The target is a bacterial DUF559 domain-containing protein: MTRAERALWRHLRMRQVEGARFRRQHPVGPYVVDFVCLARRLVIEVDGGQHAGSASDAMRDAFLRMRGYRLLRFWNHDVLGNPEGVCLRVRQALCADALAGQSRTDHR

The starting design is a 74-residue minibinder: QSREFLYDFFRNSFLKAGMSKALAEALANELADEFFGKLMALAESPNASDKLYKDFAKEIEAKVKEVIDKWRNQ

This is the structural model for those sequences.
């Protein structure tokens, strides 16, 4: 794990954010993701540089979305320099997903 | 929507190469439909290896280069 990944893990571990259980370096299909909450279908990626926009990145994102995962991507410098803002974004994503899930199960 | 990521990749690749917006979007729509369908089929295969996904990414990149090269040589 990179330094930024270790820093983020300190905030995600032990269900600290909205009770969500995150796993590190976890396989989702042919990809290994930095962090995932399987129950909430939330993947978190920490990038070490500018996002390249390669075919591999587009495939990875398409695959994760096709499997129902939401994807949050943070820069290394944001994780290290603004961890409170990063955690707020994660909390917001988890709260929005919980509300959407409740609405979806009430029909059909 | 998951198809959108492939569409954006193709469209941006073609715009960067100098194609008009109209041409880039038309080609990106066709290629996104084709390659998203192939990705869905690959993802449904129970024995698809990591190598197959890596080879598929190479196929996408080669297709972009092929299309740009043909467009430039018209």
């Amino acid at each position: 794990m990179t330094r930024a990944e270790r820093a983020l893990w300190r905030h995600l571990r032990m269900r600290q954010v909205e009770g969500a259980r995150f796993r590190r370096q976890h396989p989702v299909g042919p990809y290994v993701v930095d962090f995932v909450c399987l129950a909430r279908r939330l993947v978190i990626e920490v990038d070490g540089g500018q996002h390249a926009g390669s075919a591999s990145d587009a495939m990875r994102d398409a695959f994760l979305r096709m499997r129902g995962y939401r994807l949050l991507r943070f820069w290394n410098h944001d994780v290290l320099g603004n961890p409170e803002g990063v955690c707020l974004r994660v909390r917001q994503a988890l709260c929005a997903d919980a509300l959407a899930g409740q609405s979806r199960t009430d029909h059909r | 929507q998951s198809r959108e990521f492939l569409y954006d990749f193709f469209r941006n690749s073609f715009l960067k190469a100098g194609m008009s917006k109209a041409l880039a979007e038309a080609l990106a729509n066709e290629l996104a439909d084709e390659f998203f369908g192939k990705l869905m089929a690959l993802a449904e295969s129970p024995n698809a290896s990591d190598k197959l996904y890596k080879d598929f990414a190479k196929e996408i990149e080669a297709k972009v280069k092929e299309v740009i090269d043909k467009w430039r040589n018209q």

The site is a mostly helical stretch of the target from A55 to R67, together with loop residues G53, S54 and P30. It offers small alanines (A55, A58, A62), larger hydrophobic side chains (M59, F63, M66) and charged residues such as D61 and R65. The binder meets it with three helices and its N-terminal loop.

All structures and changes in binding described here come from computation, and none has been measured. Each mutant is made from the current lead and compared with it, beginning with the starting design.

## Mutant 1: F5R+A57M

Binder F5, in helix 1, rests against target A58, D61, A62 and R65, while binder A57, in helix 3, touches target S56. What does F5R+A57M do?

Result: The predicted effect is strongly negative, and no reliable bound arrangement emerges. Arginine may be repelled by target R65, or methionine may crowd target S56, but the two mutations cannot be judged separately.

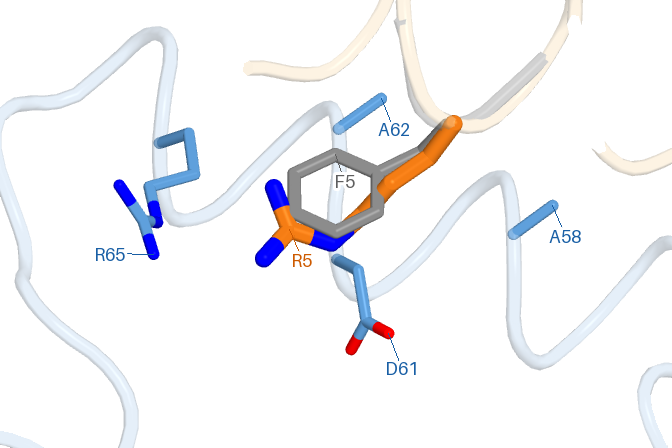
F5R is overlaid on the lead's pose, with the old side chain in gray, the new one in orange and target A58, D61, A62 and R65 in blue. These views use one predicted model apiece and draw its polar contacts as dashes; the discussion ignores those that don't recur across predictions.

## Mutant 2: F5D

What happens when F5D replaces the same ring, beside target A58, D61, A62 and R65, with a short acidic side chain?

Result: The modelled interaction gets stronger, and this mutant becomes the current lead. Binder D5 forms a salt bridge with target R65 and a hydrogen bond to the backbone of target A62, despite lying near the like charge of target D61. Target M59 gains contact with binder L39 and loses it with binder I60. Shedding the bulky ring may matter as much as the new polar bonds.

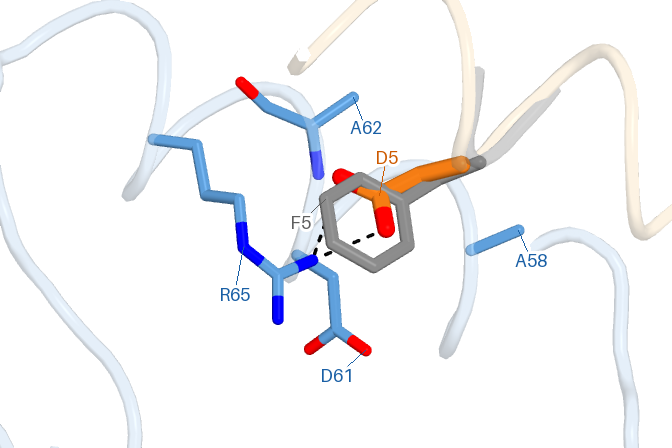
F5D is shown beside target A58, D61, A62 and R65.

## Mutant 3: A57L+I60W

In binder helix 3, A57 touches target S56 and I60 touches target A55. How does enlarging both with A57L+I60W turn out?

Result: The pair is predicted to be highly deleterious, and the binder cannot be placed with confidence. Helix 3 probably lies too close to the target for the added bulk, though either mutation could be responsible.

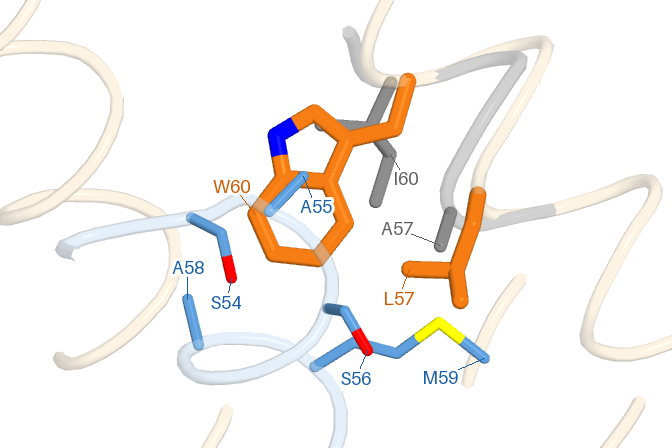
A57L+I60W is overlaid on the lead's pose near target S54, A55, S56, A58 and M59.

## Mutant 4: E61W

Binder E61, in helix 3, lies against target A55 and hydrogen-bonds to its backbone. What is the effect of E61W?

Result: The modelled interaction gets much weaker, with no dependable pose. Tryptophan removes the negative charge and adds a large, rigid ring, and either change may be unwelcome at the start of the target helix.

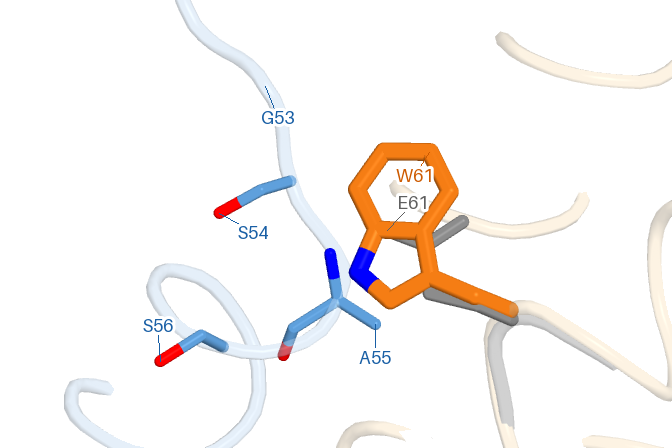
E61W is overlaid on the lead's pose beside target G53, S54, A55 and S56.

## Mutant 5: D5V

Binder D5 sits by target D61, hydrogen-bonds to target A62 and pairs with target R65. How does the nonpolar replacement D5V compare?

Result: It is predicted to be neutral, so the current lead keeps D5. Valine touches target A58, D61 and A62. Binder S2 gains a hydrogen bond to the backbone of target A62, and binder L6 shifts from target A58 to A62. The salt bridge appears replaceable, suggesting that compact size is what aspartate and valine both offer.

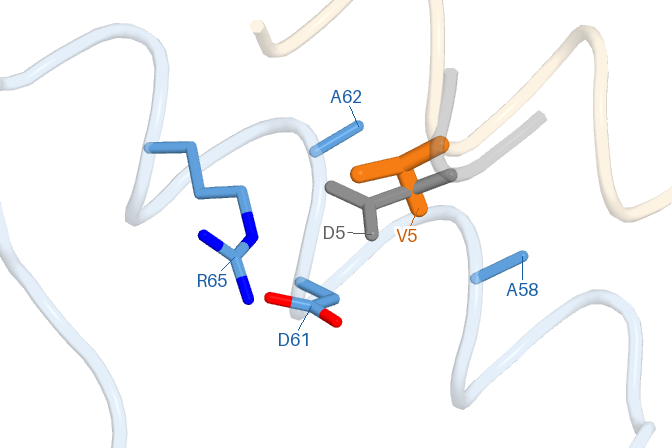
D5V is shown with target A58, D61, A62 and R65.

## Mutant 6: D50L

Binder D50, in helix 3, only grazes target P30. What follows when D50L puts a hydrophobic side chain there?

Result: Predicted binding is essentially unchanged, and the mutation is not kept. Leucine settles against target P30, and binder A57 picks up target M59. Extra contact at this edge of the site seems to count for little.

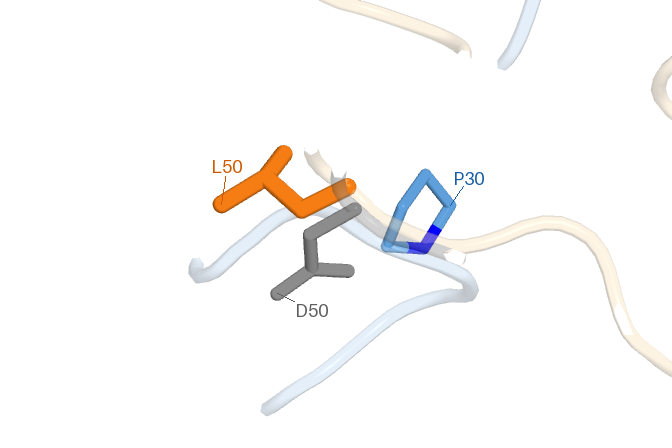
D50L is shown next to target P30.

## Mutant 7: F9H

Binder F9, in helix 1, covers target G53, S54, A55 and A58. How does the smaller, more polar ring of F9H fare?

Result: The predicted effect is negative. Histidine still meets target S54, A55 and A58, but trades packing against target G53 for a hydrogen bond to its backbone. That bond apparently does not make up for losing a broad nonpolar face over these small residues.

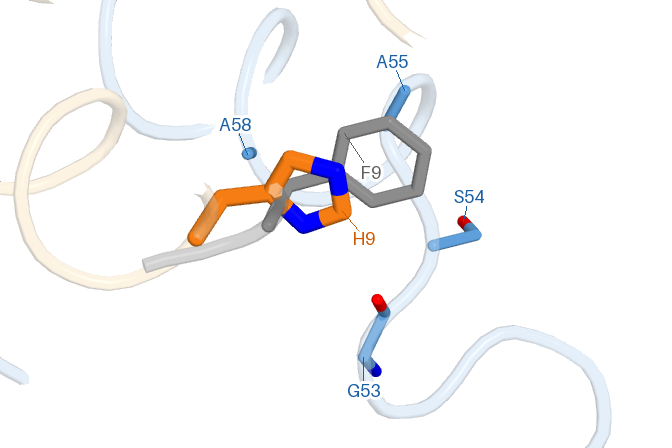
F9H is shown against target G53, S54, A55 and A58.

## Mutant 8: I60H

In the current lead, binder I60 leans on target A55. What does I60H do to the interaction?

Result: The modelled interaction gets far weaker, and no trustworthy complex is obtained. A polar ring probably fits poorly where a branched hydrocarbon sat. This agrees with the mutant containing I60W, although that one also carries another mutation.

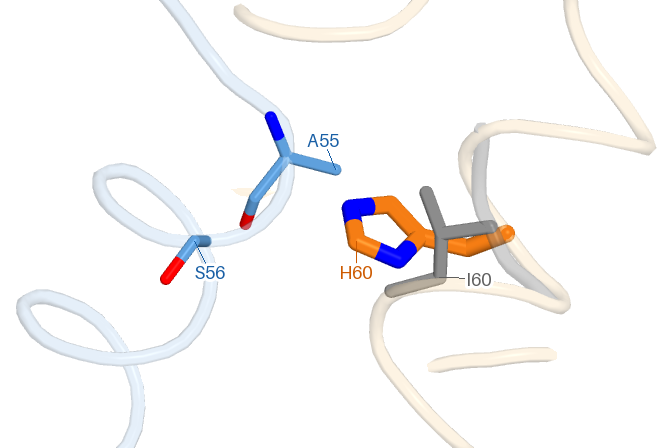
I60H is overlaid on the lead's pose near target A55 and S56.

## Mutant 9: S2W

Binder S2, in the N-terminal loop, sits against target A62, R65 and M66. What happens when S2W offers them a large aromatic surface?

Result: S2W is predicted to be severely deleterious, leaving the binder's placement uncertain. A likely explanation is that the loop passes too near the target helix to accommodate tryptophan.

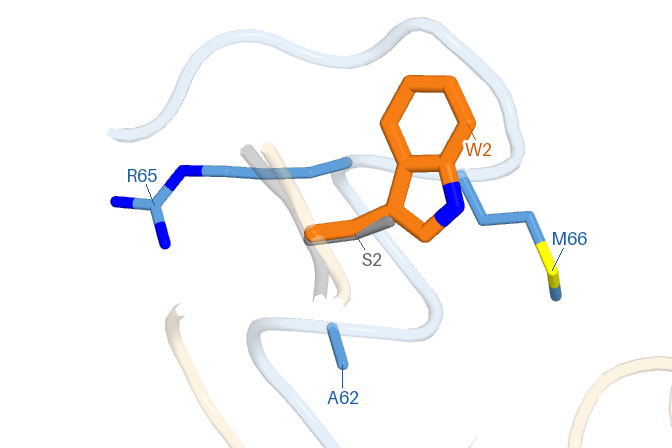
S2W is shown with target A62, R65 and M66.

## Mutant 10: S2T+A43V

Binder S2 contacts target A62, R65 and M66, and binder A43, in helix 2, contacts target F63. What comes of S2T+A43V, which makes both side chains branched?

Result: The predicted effect is negative and large, with no well-defined binding mode. Both increases in size are modest, which suggests that at least one position has little spare room. This mutant does not show which.

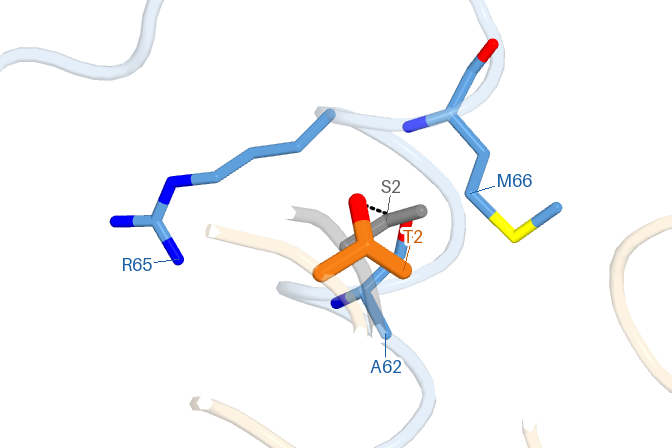
S2T is shown near target A62, R65 and M66.

## Mutant 11: E61D

Binder E61 reaches target A55 and bonds to its backbone. What if E61D keeps the charge but shortens the side chain?

Result: The modelled interaction holds about steady, and the current lead retains E61. Aspartate loses the hydrogen bond and scarcely reaches target A55, so that bond seems dispensable. The charge may matter more, since acidic groups are generally favored near the N-terminal end of a helix.

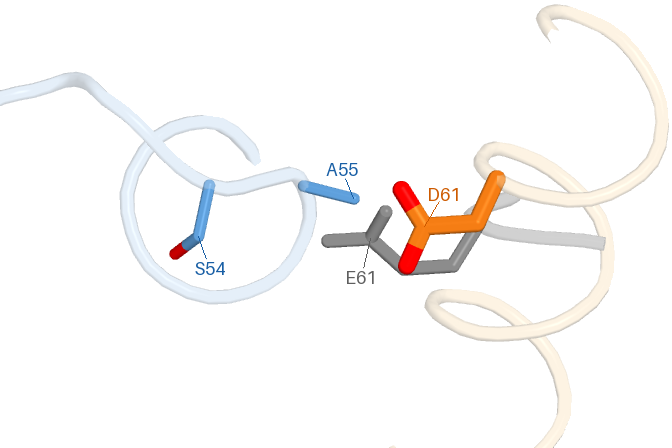
E61D is shown beside target S54 and A55.

## Mutant 12: F9L

The ring of binder F9 spans target G53, S54, A55 and A58. How does F9L, hydrophobic but not aromatic, compare?

Result: The predicted effect is strongly negative. Leucine keeps target S54, A55 and A58 but misses G53, and binder E61 loses its hydrogen bond to target A55. Taken with the milder loss for histidine, this suggests that a flat ring reaching target G53 is valuable.

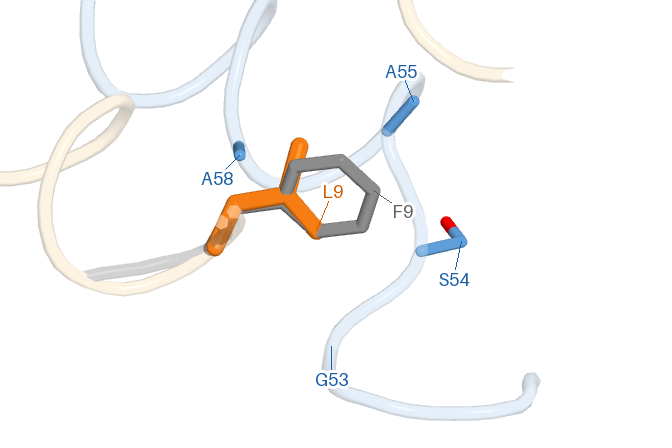
F9L is shown against target G53, S54, A55 and A58.

## Mutant 13: E61K

What does reversing the charge with E61K do, given that binder E61 touches target A55 and hydrogen-bonds to its backbone?

Result: The reversal is predicted to be highly deleterious, and no convincing pose remains. With aspartate tolerated but neither lysine nor tryptophan, the position appears to prefer an acid, although it has no salt-bridge partner on the target.

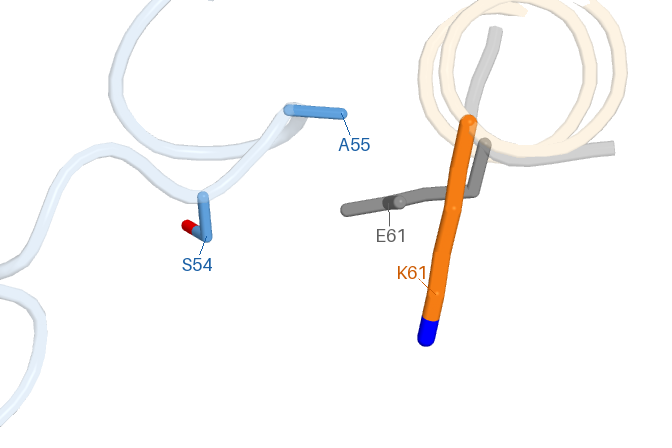
E61K is shown beside target S54 and A55.

## Mutant 14: M40Y+F56L

Binder M40, in helix 2, lies against target M66, and binder F56, in helix 3, against target M59. What is the outcome of M40Y+F56L, which adds one ring and removes another?

Result: The predicted effect is positive, and both mutations enter the current lead. Binder Y40 and L56 keep the same methionine partners. Binder L6 and I60 now also reach target M59, while binder D5 loses its packing against target R65. The smaller leucine may let its neighbors close around target M59, but tyrosine could equally be contributing.

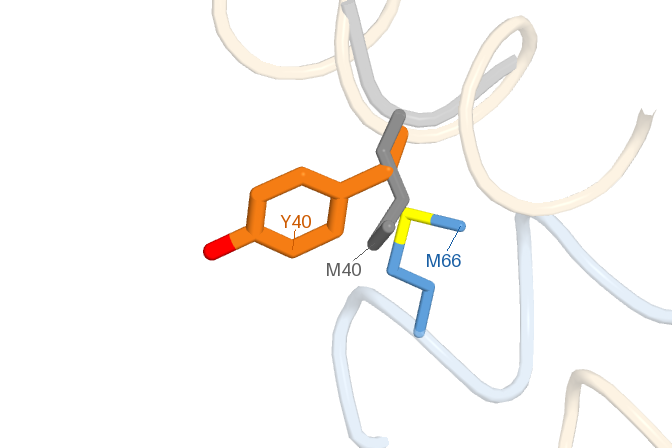
M40Y is shown next to target M66.

## Mutant 15: S2D+Y40M

Binder S2 adjoins target A62, R65 and M66, and binder Y40 also meets target M66. What happens with S2D+Y40M, which charges the loop and restores methionine?

Result: The modelled interaction gets much weaker. The binder adopts a different pose, in which its D2 forms a salt bridge with target R15 and its M40 just brushes that residue. Aspartate may fit poorly at the original site, though the loss of tyrosine cannot be excluded as a cause.

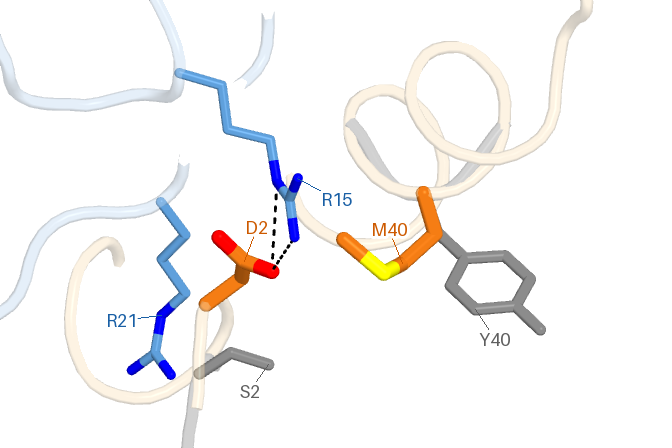
S2D+Y40M is shown near target R15 and R21, with the earlier binder overlaid on the mutant's pose.

## Mutant 16: S2G

What is the effect of S2G, which removes the binder side chain lying against target A62, R65 and M66?

Result: S2G is predicted to be beneficial and joins the current lead. Glycine makes only faint contact with target A62 and R65, and binder D5 loses its hydrogen bond to target A62. The contacts do not explain the gain. Relief of crowding or a freer backbone is plausible, given how poorly every mutant with a larger residue here fares.

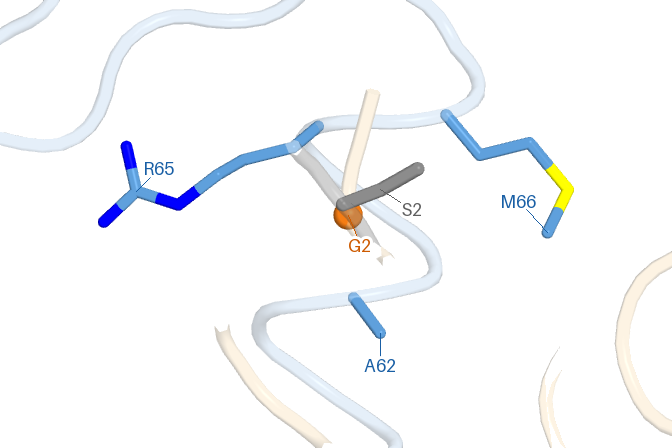
S2G is shown with target A62, R65 and M66.

## Mutant 17: L6G+E61N

Binder L6, in helix 1, touches target A58 and M59, while binder E61 bonds to the backbone of target A55. How does L6G+E61N fare?

Result: The predicted effect is negative, so neither mutation is kept. Glycine makes no lasting target contact, asparagine hardly reaches target A55, and binder A57 loses target S56, although binder D5 again nestles against target R65. Lost hydrophobic contact, lost charge or both may account for the decline.

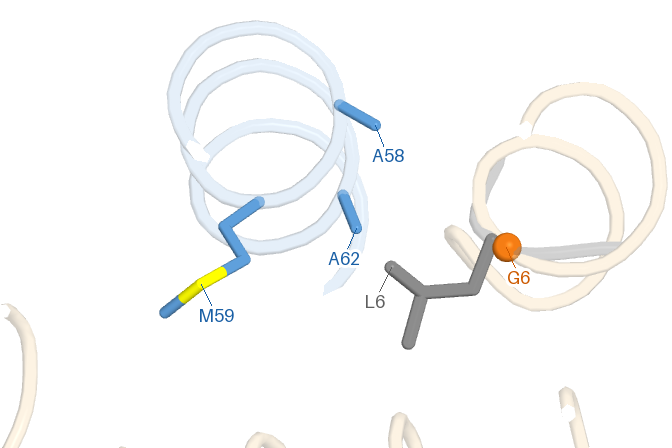
L6G is shown near target A58, M59 and A62.

## What the target wants from a binder

The best design overall carries S2G+F5D+M40Y+F56L. Its interface is modelled with confidence, and its predicted binding is far better than that of the start.

Its sequence is: QGREDLYDFFRNSFLKAGMSKALAEALANELADEFFGKLYALAESPNASDKLYKDLAKEIEAKVKEVIDKWRNQ

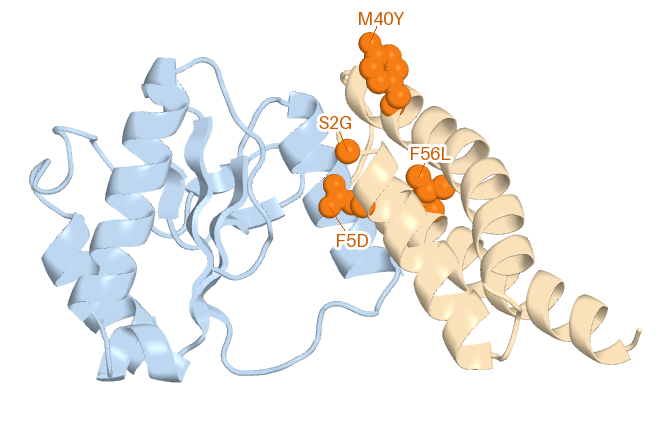
The whole final complex is shown with the target in pale blue, the binder in pale orange and the side chains that differ from the start as orange spheres.

The predictions favor a hydrophobic surface around target M59, F63 and M66. Binder L6, L39, Y53, L56 and I60 surround target M59, binder F36, L39 and Y40 cover target M66, and binder A43 meets target F63 and bonds through its backbone to target R67. Binder Y40 and L56 are supported only as a pair, while the roles of F36, L39 and Y53 rest on modelled contacts alone.

Elsewhere on the binder, they favor phenylalanine at position 9, an acid at 61, a compact aspartate or valine at 5, and glycine at 2. They disfavor smaller replacements at 9, lysine or tryptophan at 61, a ring at 60 and bulk at 2. Larger side chains at 43 and 57 are also suspect, though that evidence comes only from double mutants.